# Antibody Fv replacements against antibiotic biosynthesis monooxygenase

The target is antibiotic biosynthesis monooxygenase from Apibacter adventoris.

Target sequence: MTELKIIATLIIKNGYNREFEEILHFIADESRKESGNISYEIHQDIKNPLKFLILETWKSQEAINEHNLTLHFKKFTDSIKNKIDMLQIDIIKKIY

Starting Fv, numbered sequentially along each chain: VH: EVQLLESGGDLIQPGGSLRLSCAASGVNIGETYFSWVRQAPGKGLEWVSIITTSGLENYADSVKGRFTISRDNSKNTLYLQMHSLRAEDTAVYYCARLNNYMSLDVWGKGTTVTVSS VL: DIVMTQSPSFLSASVGDRVTITCRASQGVYDNLAWYQQKPGKAPKLLIQAASERASGVPSRFSGSGSGTEFTLTISSLQPEDFATYYCQQVFAPPSTFGQGTKVEIK

A model of the two together, with the target as the first chain:
């Protein structure tokens, strides 16, 4: 199985920072409990406080597929609806 | 060649129970993800349930608490146990295999469940 | 729930026509989008996965494009065997959801 990383970039709508940080803490805490998760880290852009990056490392594609089927993932996607301007997801593997 | 064959569809009264089976060949039922998808007469497709290789189960809201997906690795068979059946559960029920893209790449031919008084 | 809306719901076309079907998601699903073909009385058949990858054995006249919230299935030159109903499905988040379908009929 090949380890995979995810870079999720989010730009939130103005006025939602406190609520969004709570949502991010929740998804991070629950995701770290999954046996397929290696790491799950929340980052904020140092210049744009509305821009967040989630840096994730998973054991395999199967681990990611299972993560996407969890209740906490569904709660996350439901909670961010109408609170974000952009979501971009890159699934990548280490090559060097 | 992977093949899936559903059985157990029947005519049943509202409130009744029914168990659907999906016999798999060419794949071990425990090695990939499987779903039930249904289609009411003249309507579109509706996802019903999924079971993962680790045994994680997920359900559509319309069936949650009434339907249970399961498998028996020794019989290489997937099941959908249905309780408290309603008229709106009337449909052709398909079992289907998921690939690594979470897409349904193998489908059975379907089994028909009719719920009417 | 993520709502998938297909356009058009119905279209009439001739053999040889270029056909385009659109699927819109109520929120971003990245490339987690599949397309299926279903003929009357038959189970659906996977055509496209990951928004743009043809499934094994699917003719090259079928192509998928798009990401995020807007997706397109294109049949470059419609053949007699392509008259069917087409469905999109998001596979990003539970519950997985299908579009309402697009029926393609012979003119």
């Amino acid at each position: 199985m090949t380890e995979l990383k995810i870079i999720a970039t989010l730009i939130i709508k103005n006025g939602y920072n406190r609520e969004f940080e709570e949502i991010l803490h929740f998804i991070a805490d629950e995701s770290r409990k999954e046996s397929g998760n290696i790491s799950y880290e929340i980052h904020q852009d140092i210049k744009n406080p509305l821009k967040f990056l989630i840096l994730e490392t998973w054991k395999s594609q199967e681990a990611i597929n299972e993560h996407n089927l969890t209740l906490h993932f569904k709660k996350f996607t439901d909670s961010i609806k109408n609170k974000i301007d952009m979501l971009q997801i890159d699934i990548i593997k280490k090559i060097y | 060649e992977v093949q899936l064959l559903e059985s157990g569809g029947d005519l049943i009264q509202p409130g009744g129970s029914l168990r659907l089976s999906c016999a798999a060949s060419g794949v071990n039922i425990g090695e990939t993800y499987f779903s039930w998808v249904r289609q009411a007469p003249g309507k579109g497709l509706e996802w019903v349930s999924i079971i993962t290789t680790s045994g994680l189960e997920n359900y559509a809201d319309s069936v949650k608490g009434r339907f249970t997906i399961s498998r028996d690795n020794s019989k290489n068979t997937l099941y959908l146990q249905m309780h408290s059946l309603r008229a709106e559960d009337t449909a052709v029920y398909y079992c289907a295999r998921l690939n690594n893209y979470m897409s349904l790449d193998v489908w059975g031919k379907g089994t028909t469940v009719t719920v009417s008084s | 729930d993520i709502v998938m809306t297909q356009s058009p719901s119905f279209l009439s076309a001739s053999v040889g026509d270029r056909v385009t079907i659109t699927c819109r998601a109520s929120q971003g699903v990245y490339d987690n989008l599949a397309w299926y073909q279903q003929k009357p009385g038959k189970a659906p058949k996977l055509l496209i996965q990951a928004a743009s990858e043809r499934a094994s054995g699917v003719p090259s006249r079928f192509s998928g494009s798009g990401s995020g919230t807007e997706f397109t299935l294109t049949i470059s030159s419609l053949q007699p065997e392509d008259f069917a109903t087409y469905y999109c499905q998001q596979v990003f988040a539970p519950p997985s959801t299908f579009g309402q379908g697009t029926k393609v009929e012979i003119k």

All structures and binding outcomes here are computed predictions, not experimental measurements.

## Trial 1: light-chain S96L

Benchmarked against the starting design, which is the first reference, the light-chain S96L variant ranks higher for predicted binding. Ser96 in CDR-L3 has no stable contact with the target, whereas leucine reaches target Leu69. Two nonpolar side chains now meet, which probably explains the gain. The variant becomes the reference.

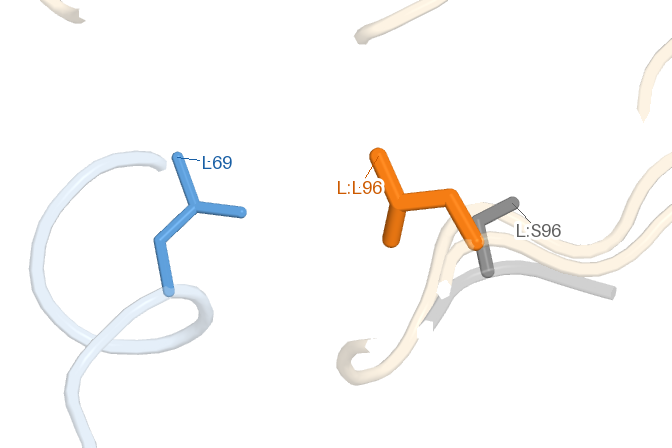
Light-chain S96L beside target Leu69, with the old side chain gray, the new one orange and the target blue. Each close-up shows one of several predicted models, with close polar atoms joined by dashes; the description keeps to bonds found in a majority of the models.

## Trial 2: heavy-chain Y33F + light-chain P94G

For the heavy-chain Y33F + light-chain P94G variant, predicted affinity improves greatly. In CDR-H1, removing the Tyr33 hydroxyl ends a hydrogen bond to the backbone of target Glu62, but the ring stays against target Glu62, Asn65 and Leu69 and adds Glu66. In CDR-L3, Pro94 rests on target Leu69, while glycine only grazes target Asn68, Leu69 and Lys74.

Elsewhere, heavy-chain Thr53 gains contact with target Glu62, and both Thr53 and the heavy-chain Ser54 backbone gain hydrogen bonds to target Glu66. Light-chain Phe92 loses target Ile89. A better-seated CDR-H2 may underlie the gain, though neither replacement can be credited alone. Both are carried forward.

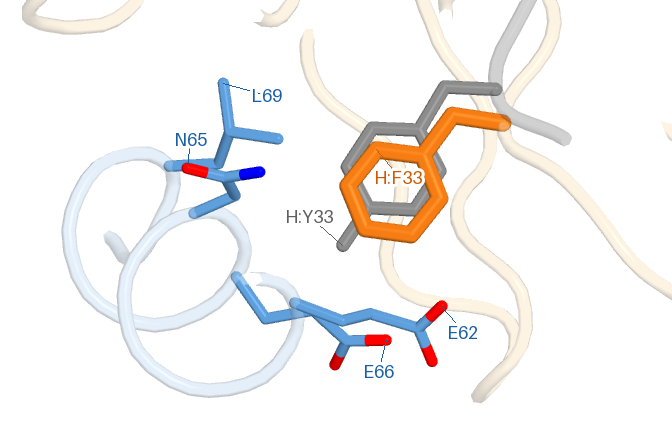
Heavy-chain Y33F with target Glu62, Asn65, Glu66 and Leu69.

## Trial 3: heavy-chain N58T + light-chain G94L

The binder bearing heavy-chain N58T + light-chain G94L is predicted to engage the target less tightly than the reference does. Asn58 in CDR-H2 hydrogen-bonds to the backbone of target Leu69, which the shorter threonine scarcely reaches. Light-chain Leu94 makes fuller contact with that leucine than glycine does.

Contacts appear with target Gln61, Lys81 and the Ile89 backbone, but heavy-chain Thr53 and Ser54 each lose a hydrogen bond to target Glu66, and heavy-chain Leu56 leaves target Thr70. The CDR-H2 losses plausibly outweigh the additions. Neither replacement is kept.

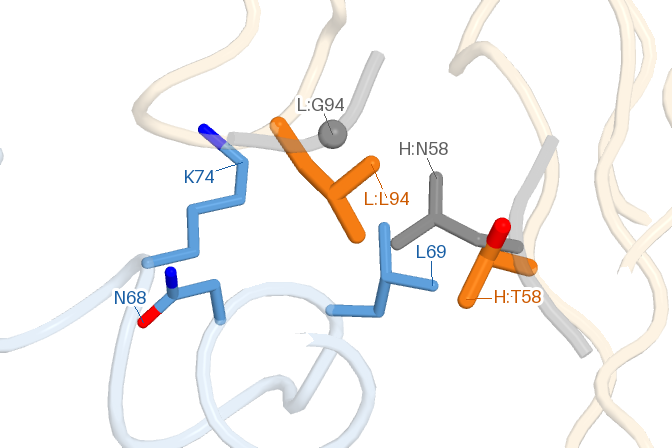
Heavy-chain N58T + light-chain G94L with target Asn68, Leu69 and Lys74.

## Trial 4: light-chain A93V

Light-chain A93V, applied to the reference, yields a tighter predicted binder. Ala93 in CDR-L3 contacts target Phe73, and valine extends this to target Lys74. Neighbouring light-chain Phe92 gains contact with target Thr77 and loses a backbone hydrogen bond to target Asn68. The added nonpolar surface probably more than repays that loss. Val93 joins the reference.

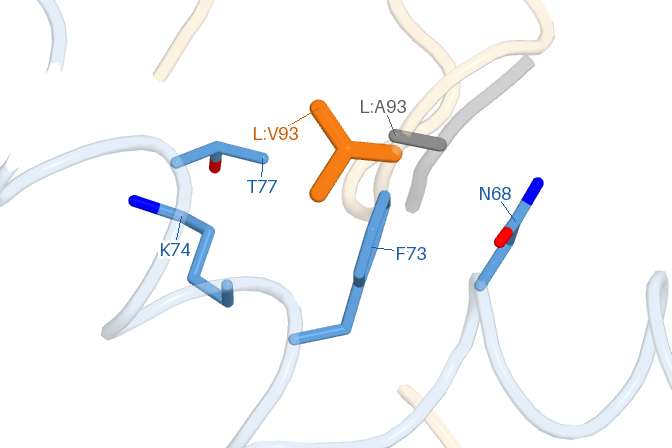
Light-chain A93V with target Asn68, Phe73, Lys74 and Thr77.

## Trial 5: heavy-chain I50T

With heavy-chain I50T, the reference is expected to be roughly matched as a binder. Ile50 in CDR-H2 lies against target Leu69, and the smaller, more polar threonine only brushes it. This contact seems to contribute little, perhaps because several other binder residues surround the same leucine. The reference keeps Ile50.

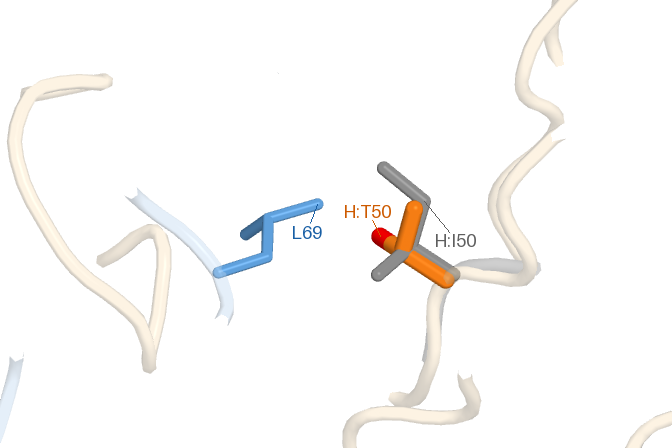
Heavy-chain I50T with target Leu69.

## Trial 6: heavy-chain T52D + S54Y

When heavy-chain T52D + S54Y is introduced, the modelled complex is far weaker. In the reference, Thr52 and Ser54 of CDR-H2 both hydrogen-bond to target Glu66. The variant cannot be placed reliably on the target, so its contacts are unknown. Repulsion between aspartate and the target glutamate is a reasonable inference, but the bulky tyrosine may also contribute. Both replacements are dropped.

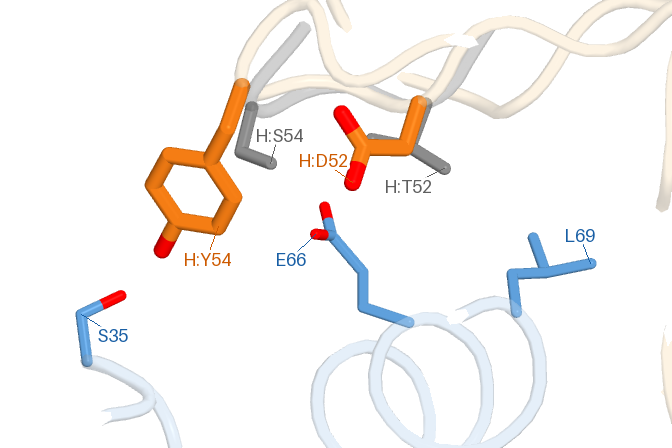
Heavy-chain T52D + S54Y laid onto the reference pose, with target Ser35, Glu66 and Leu69.

## Trial 7: heavy-chain N100L + light-chain Y30F + light-chain F92W

Compared with the reference, the heavy-chain N100L + light-chain Y30F + light-chain F92W variant ranks higher for predicted binding. Leu100 in CDR-H3 preserves its backbone hydrogen bond to target Asn65 and adds contact with target Glu62. Phe30 in CDR-L1 covers target Leu87 and Ile89, as tyrosine does. Trp92 in CDR-L3 retains target Phe73 and exchanges Thr77 for Ile89.

Greater burial of nonpolar surface could explain the result, although the individual contributions are unresolved. All three replacements enter the reference.

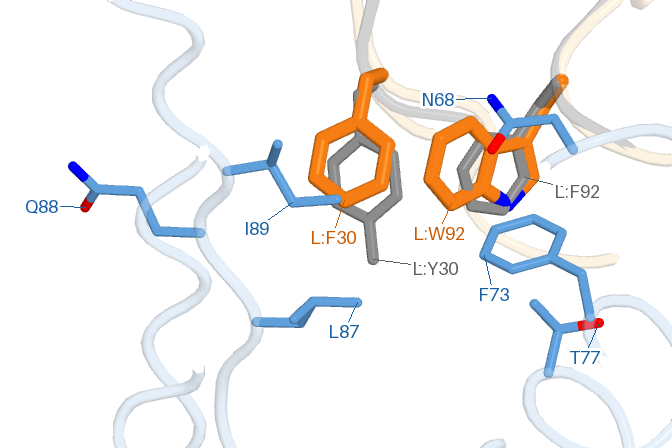
Light-chain Y30F + F92W with target Phe73, Thr77, Leu87 and Ile89.

## Trial 8: heavy-chain S54H

For the heavy-chain S54H variant, computed affinity holds about steady. Histidine maintains this CDR-H2 position's backbone and side-chain hydrogen bonds to target Glu66 and also leans against that residue. There appears to be room for a ring, but the extra contact brings no clear benefit. Ser54 stays.

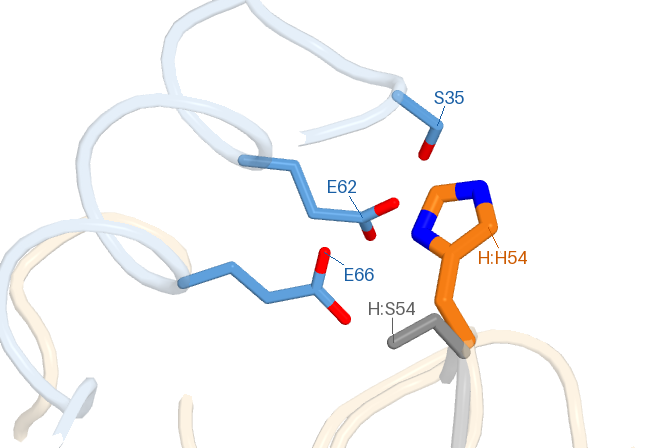
Heavy-chain S54H with target Ser35, Glu62 and Glu66.

## Trial 9: heavy-chain T52S + L98N

The binder bearing heavy-chain T52S + L98N is predicted to engage the target about as tightly as the reference does. Ser52 in CDR-H2 retains a hydroxyl and the hydrogen bond to target Glu66. Position 98 in CDR-H3 has no lasting target contact with either side chain.

Light-chain Trp92 gains a backbone hydrogen bond to target Asn68, while heavy-chain Thr53 loses its hydrogen bond and packing with target Glu62. These shifts may offset each other or simply be minor. The reference is unchanged.

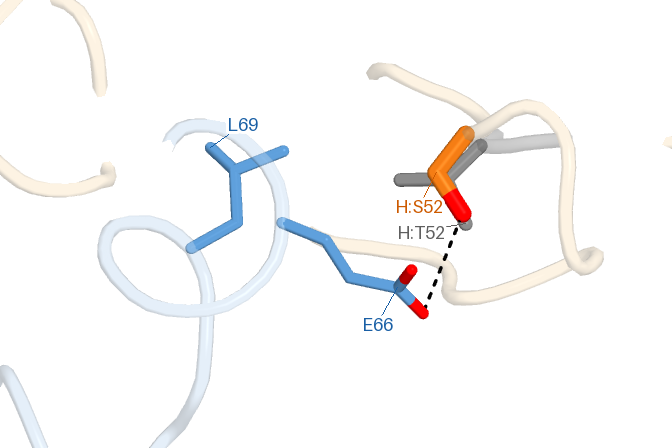
Heavy-chain T52S with target Glu66 and Leu69.

## Trial 10: heavy-chain F33L + heavy-chain N99Y + light-chain F30M

Heavy-chain F33L + heavy-chain N99Y + light-chain F30M yields a far looser predicted binder. Heavy-chain Phe33 spans target Glu62, Asn65, Glu66 and Leu69, whereas leucine merely skims Asn65 and Leu69. Tyr99 in CDR-H3 adds only a marginal contact with target Asn65, and light-chain Met30 keeps target Leu87 and Ile89.

Heavy-chain Thr52 also loses its hydrogen bond to target Glu66, and heavy-chain Thr53 lets go of target Glu62. Loss of the Phe33 ring is the likeliest cause, but it is not isolated here. None of the three is kept.

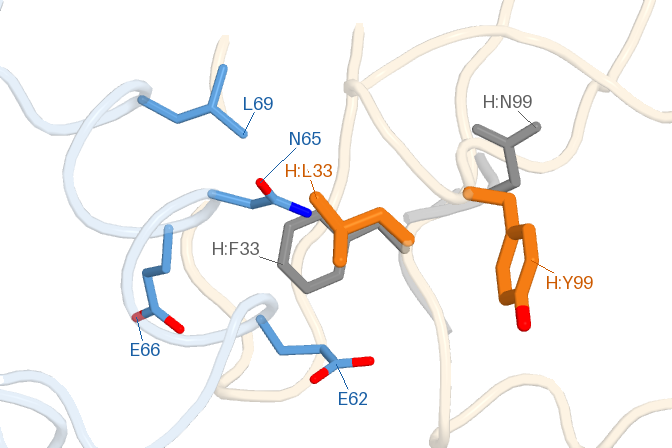
Heavy-chain F33L + N99Y with target Glu62, Asn65, Glu66 and Leu69.

## Trial 11: heavy-chain F33R + N99G

With heavy-chain F33R + N99G, the reference is expected to remain the better binder by a wide margin. Heavy-chain Arg33 forms a salt bridge with target Glu62 but gives up the ring's broad contact with the helix, and heavy-chain Thr53 no longer rests against Glu62. Position 99 in CDR-H3 has no consistent target contact before or after.

A charge pair seems a poor substitute for aromatic packing here, although glycine could also loosen CDR-H3. The reference stands.

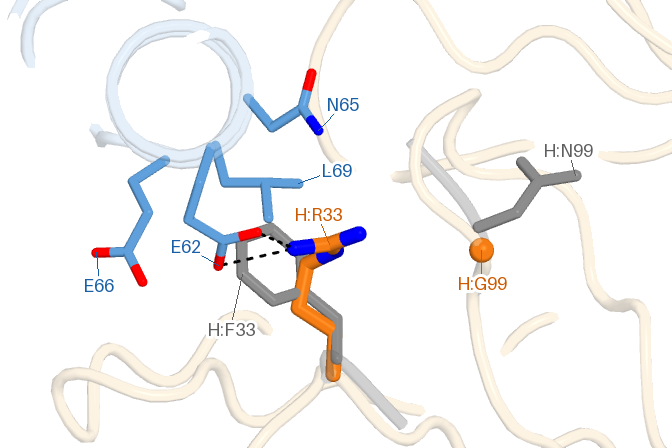
Heavy-chain F33R + N99G with target Glu62, Asn65, Glu66 and Leu69.

## Trial 12: light-chain L96F

When light-chain L96F is introduced, the modelled complex is weaker. Both side chains contact target Leu69 from CDR-L3, so the contacts do not explain the decline. Possibly the larger, rigid ring fits this space less well than leucine. Light-chain Leu96 is retained.

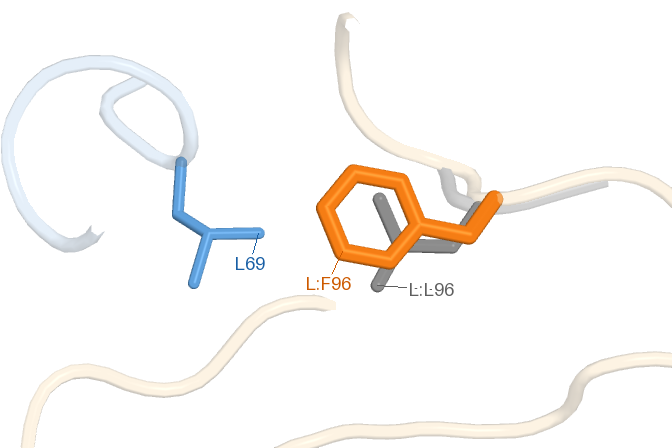
Light-chain L96F with target Leu69.

## Trial 13: heavy-chain T52S + T53K

Benchmarked against the reference, the heavy-chain T52S + T53K variant ranks about equally for predicted binding. In CDR-H2, Ser52 again preserves the interactions with target Glu66. Thr53 hydrogen-bonds to target Glu62 and Glu66, while lysine makes only faint contact with Glu62. Those bonds may be dispensable, or a positive charge near the glutamates may compensate. Neither replacement is adopted.

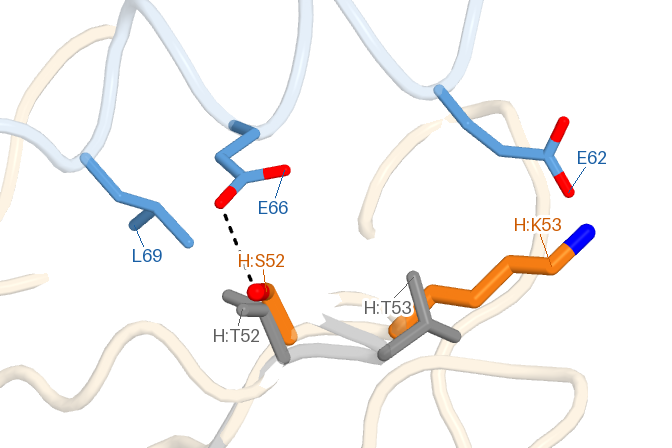
Heavy-chain T52S + T53K with target Glu62, Glu66 and Leu69.

## Trial 14: heavy-chain S54R

For the heavy-chain S54R variant, predicted affinity is essentially unchanged. Arginine trades serine's hydrogen bonds to target Glu66 for a salt bridge and packing, and hydrogen-bonds to target Ser35. Heavy-chain Leu56 also reaches Glu66. The cost of ordering and desolvating a long, charged side chain may cancel these gains. The reference keeps Ser54.

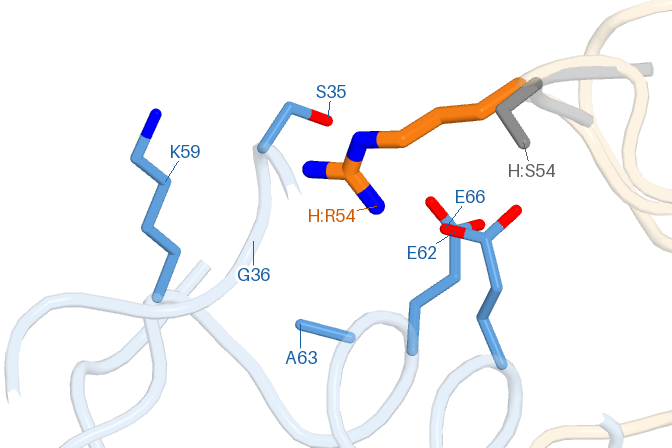
Heavy-chain S54R with nearby target residues, including Ser35, Glu62 and Glu66.

## Trial 15: heavy-chain T52K

The binder bearing heavy-chain T52K is predicted to engage the target less tightly than the reference does. Lysine lies along target Glu66 and Leu69, losing threonine's hydrogen bond to Glu66 without forming a salt bridge. Heavy-chain Leu56 separates from target Leu69 and Thr70, and light-chain Pro95 from target Lys74. Despite its complementary charge, lysine is probably too long for this CDR-H2 site. Thr52 stays.

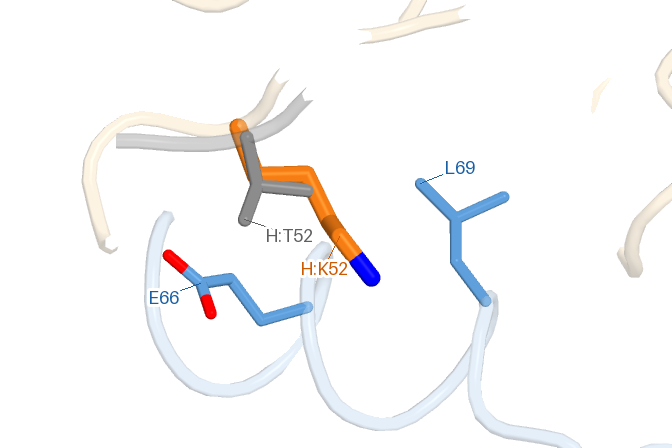
Heavy-chain T52K with target Glu66 and Leu69.

## Final design

The best design is the reference established in trial 7, with predicted binding far better than at the start and a confidently modelled interface. It carries heavy-chain Y33F + N100L and light-chain Y30F + F92W + A93V + P94G + S96L.

Final sequence: VH: EVQLLESGGDLIQPGGSLRLSCAASGVNIGETFFSWVRQAPGKGLEWVSIITTSGLENYADSVKGRFTISRDNSKNTLYLQMHSLRAEDTAVYYCARLNLYMSLDVWGKGTTVTVSS VL: DIVMTQSPSFLSASVGDRVTITCRASQGVFDNLAWYQQKPGKAPKLLIQAASERASGVPSRFSGSGSGTEFTLTISSLQPEDFATYYCQQVWVGPLTFGQGTKVEIK

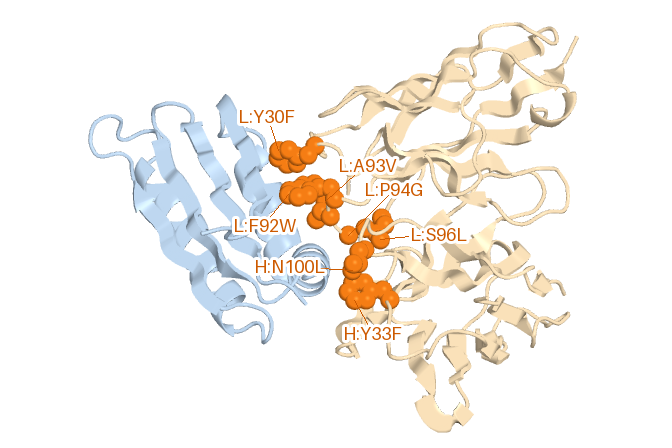
The whole final complex, with the target pale blue, the binder pale orange and side chains that differ from the start as orange spheres.

## What the predictions favor

Against the target helix bearing Glu62, Asn65, Glu66 and Leu69, the predictions favor phenylalanine at heavy-chain 33, with leucine at light-chain 96 meeting Leu69. Target Glu66 suits a small hydroxyl side chain at heavy-chain 52. Heavy-chain 50, 53 and 54 are more tolerant, while heavy-chain Asn58 appears worth keeping for its bond to the target backbone.

Around target Phe73, Leu87 and Ile89, the predictions favor nonpolar light-chain residues: valine at 93 and aromatic rings at 30 and 92. Support for those rings, as for heavy-chain Phe33 and Leu100 and light-chain Gly94, comes only from combined replacements.

The predictions argue against lysine at heavy-chain 52 and phenylalanine at light-chain 96. Combined trials also caution against removing the ring at heavy-chain 33 or placing aspartate at heavy-chain 52. Adding positive charge near the target's glutamates brings no predicted gain in any trial, so fit appears to matter more here than new salt bridges.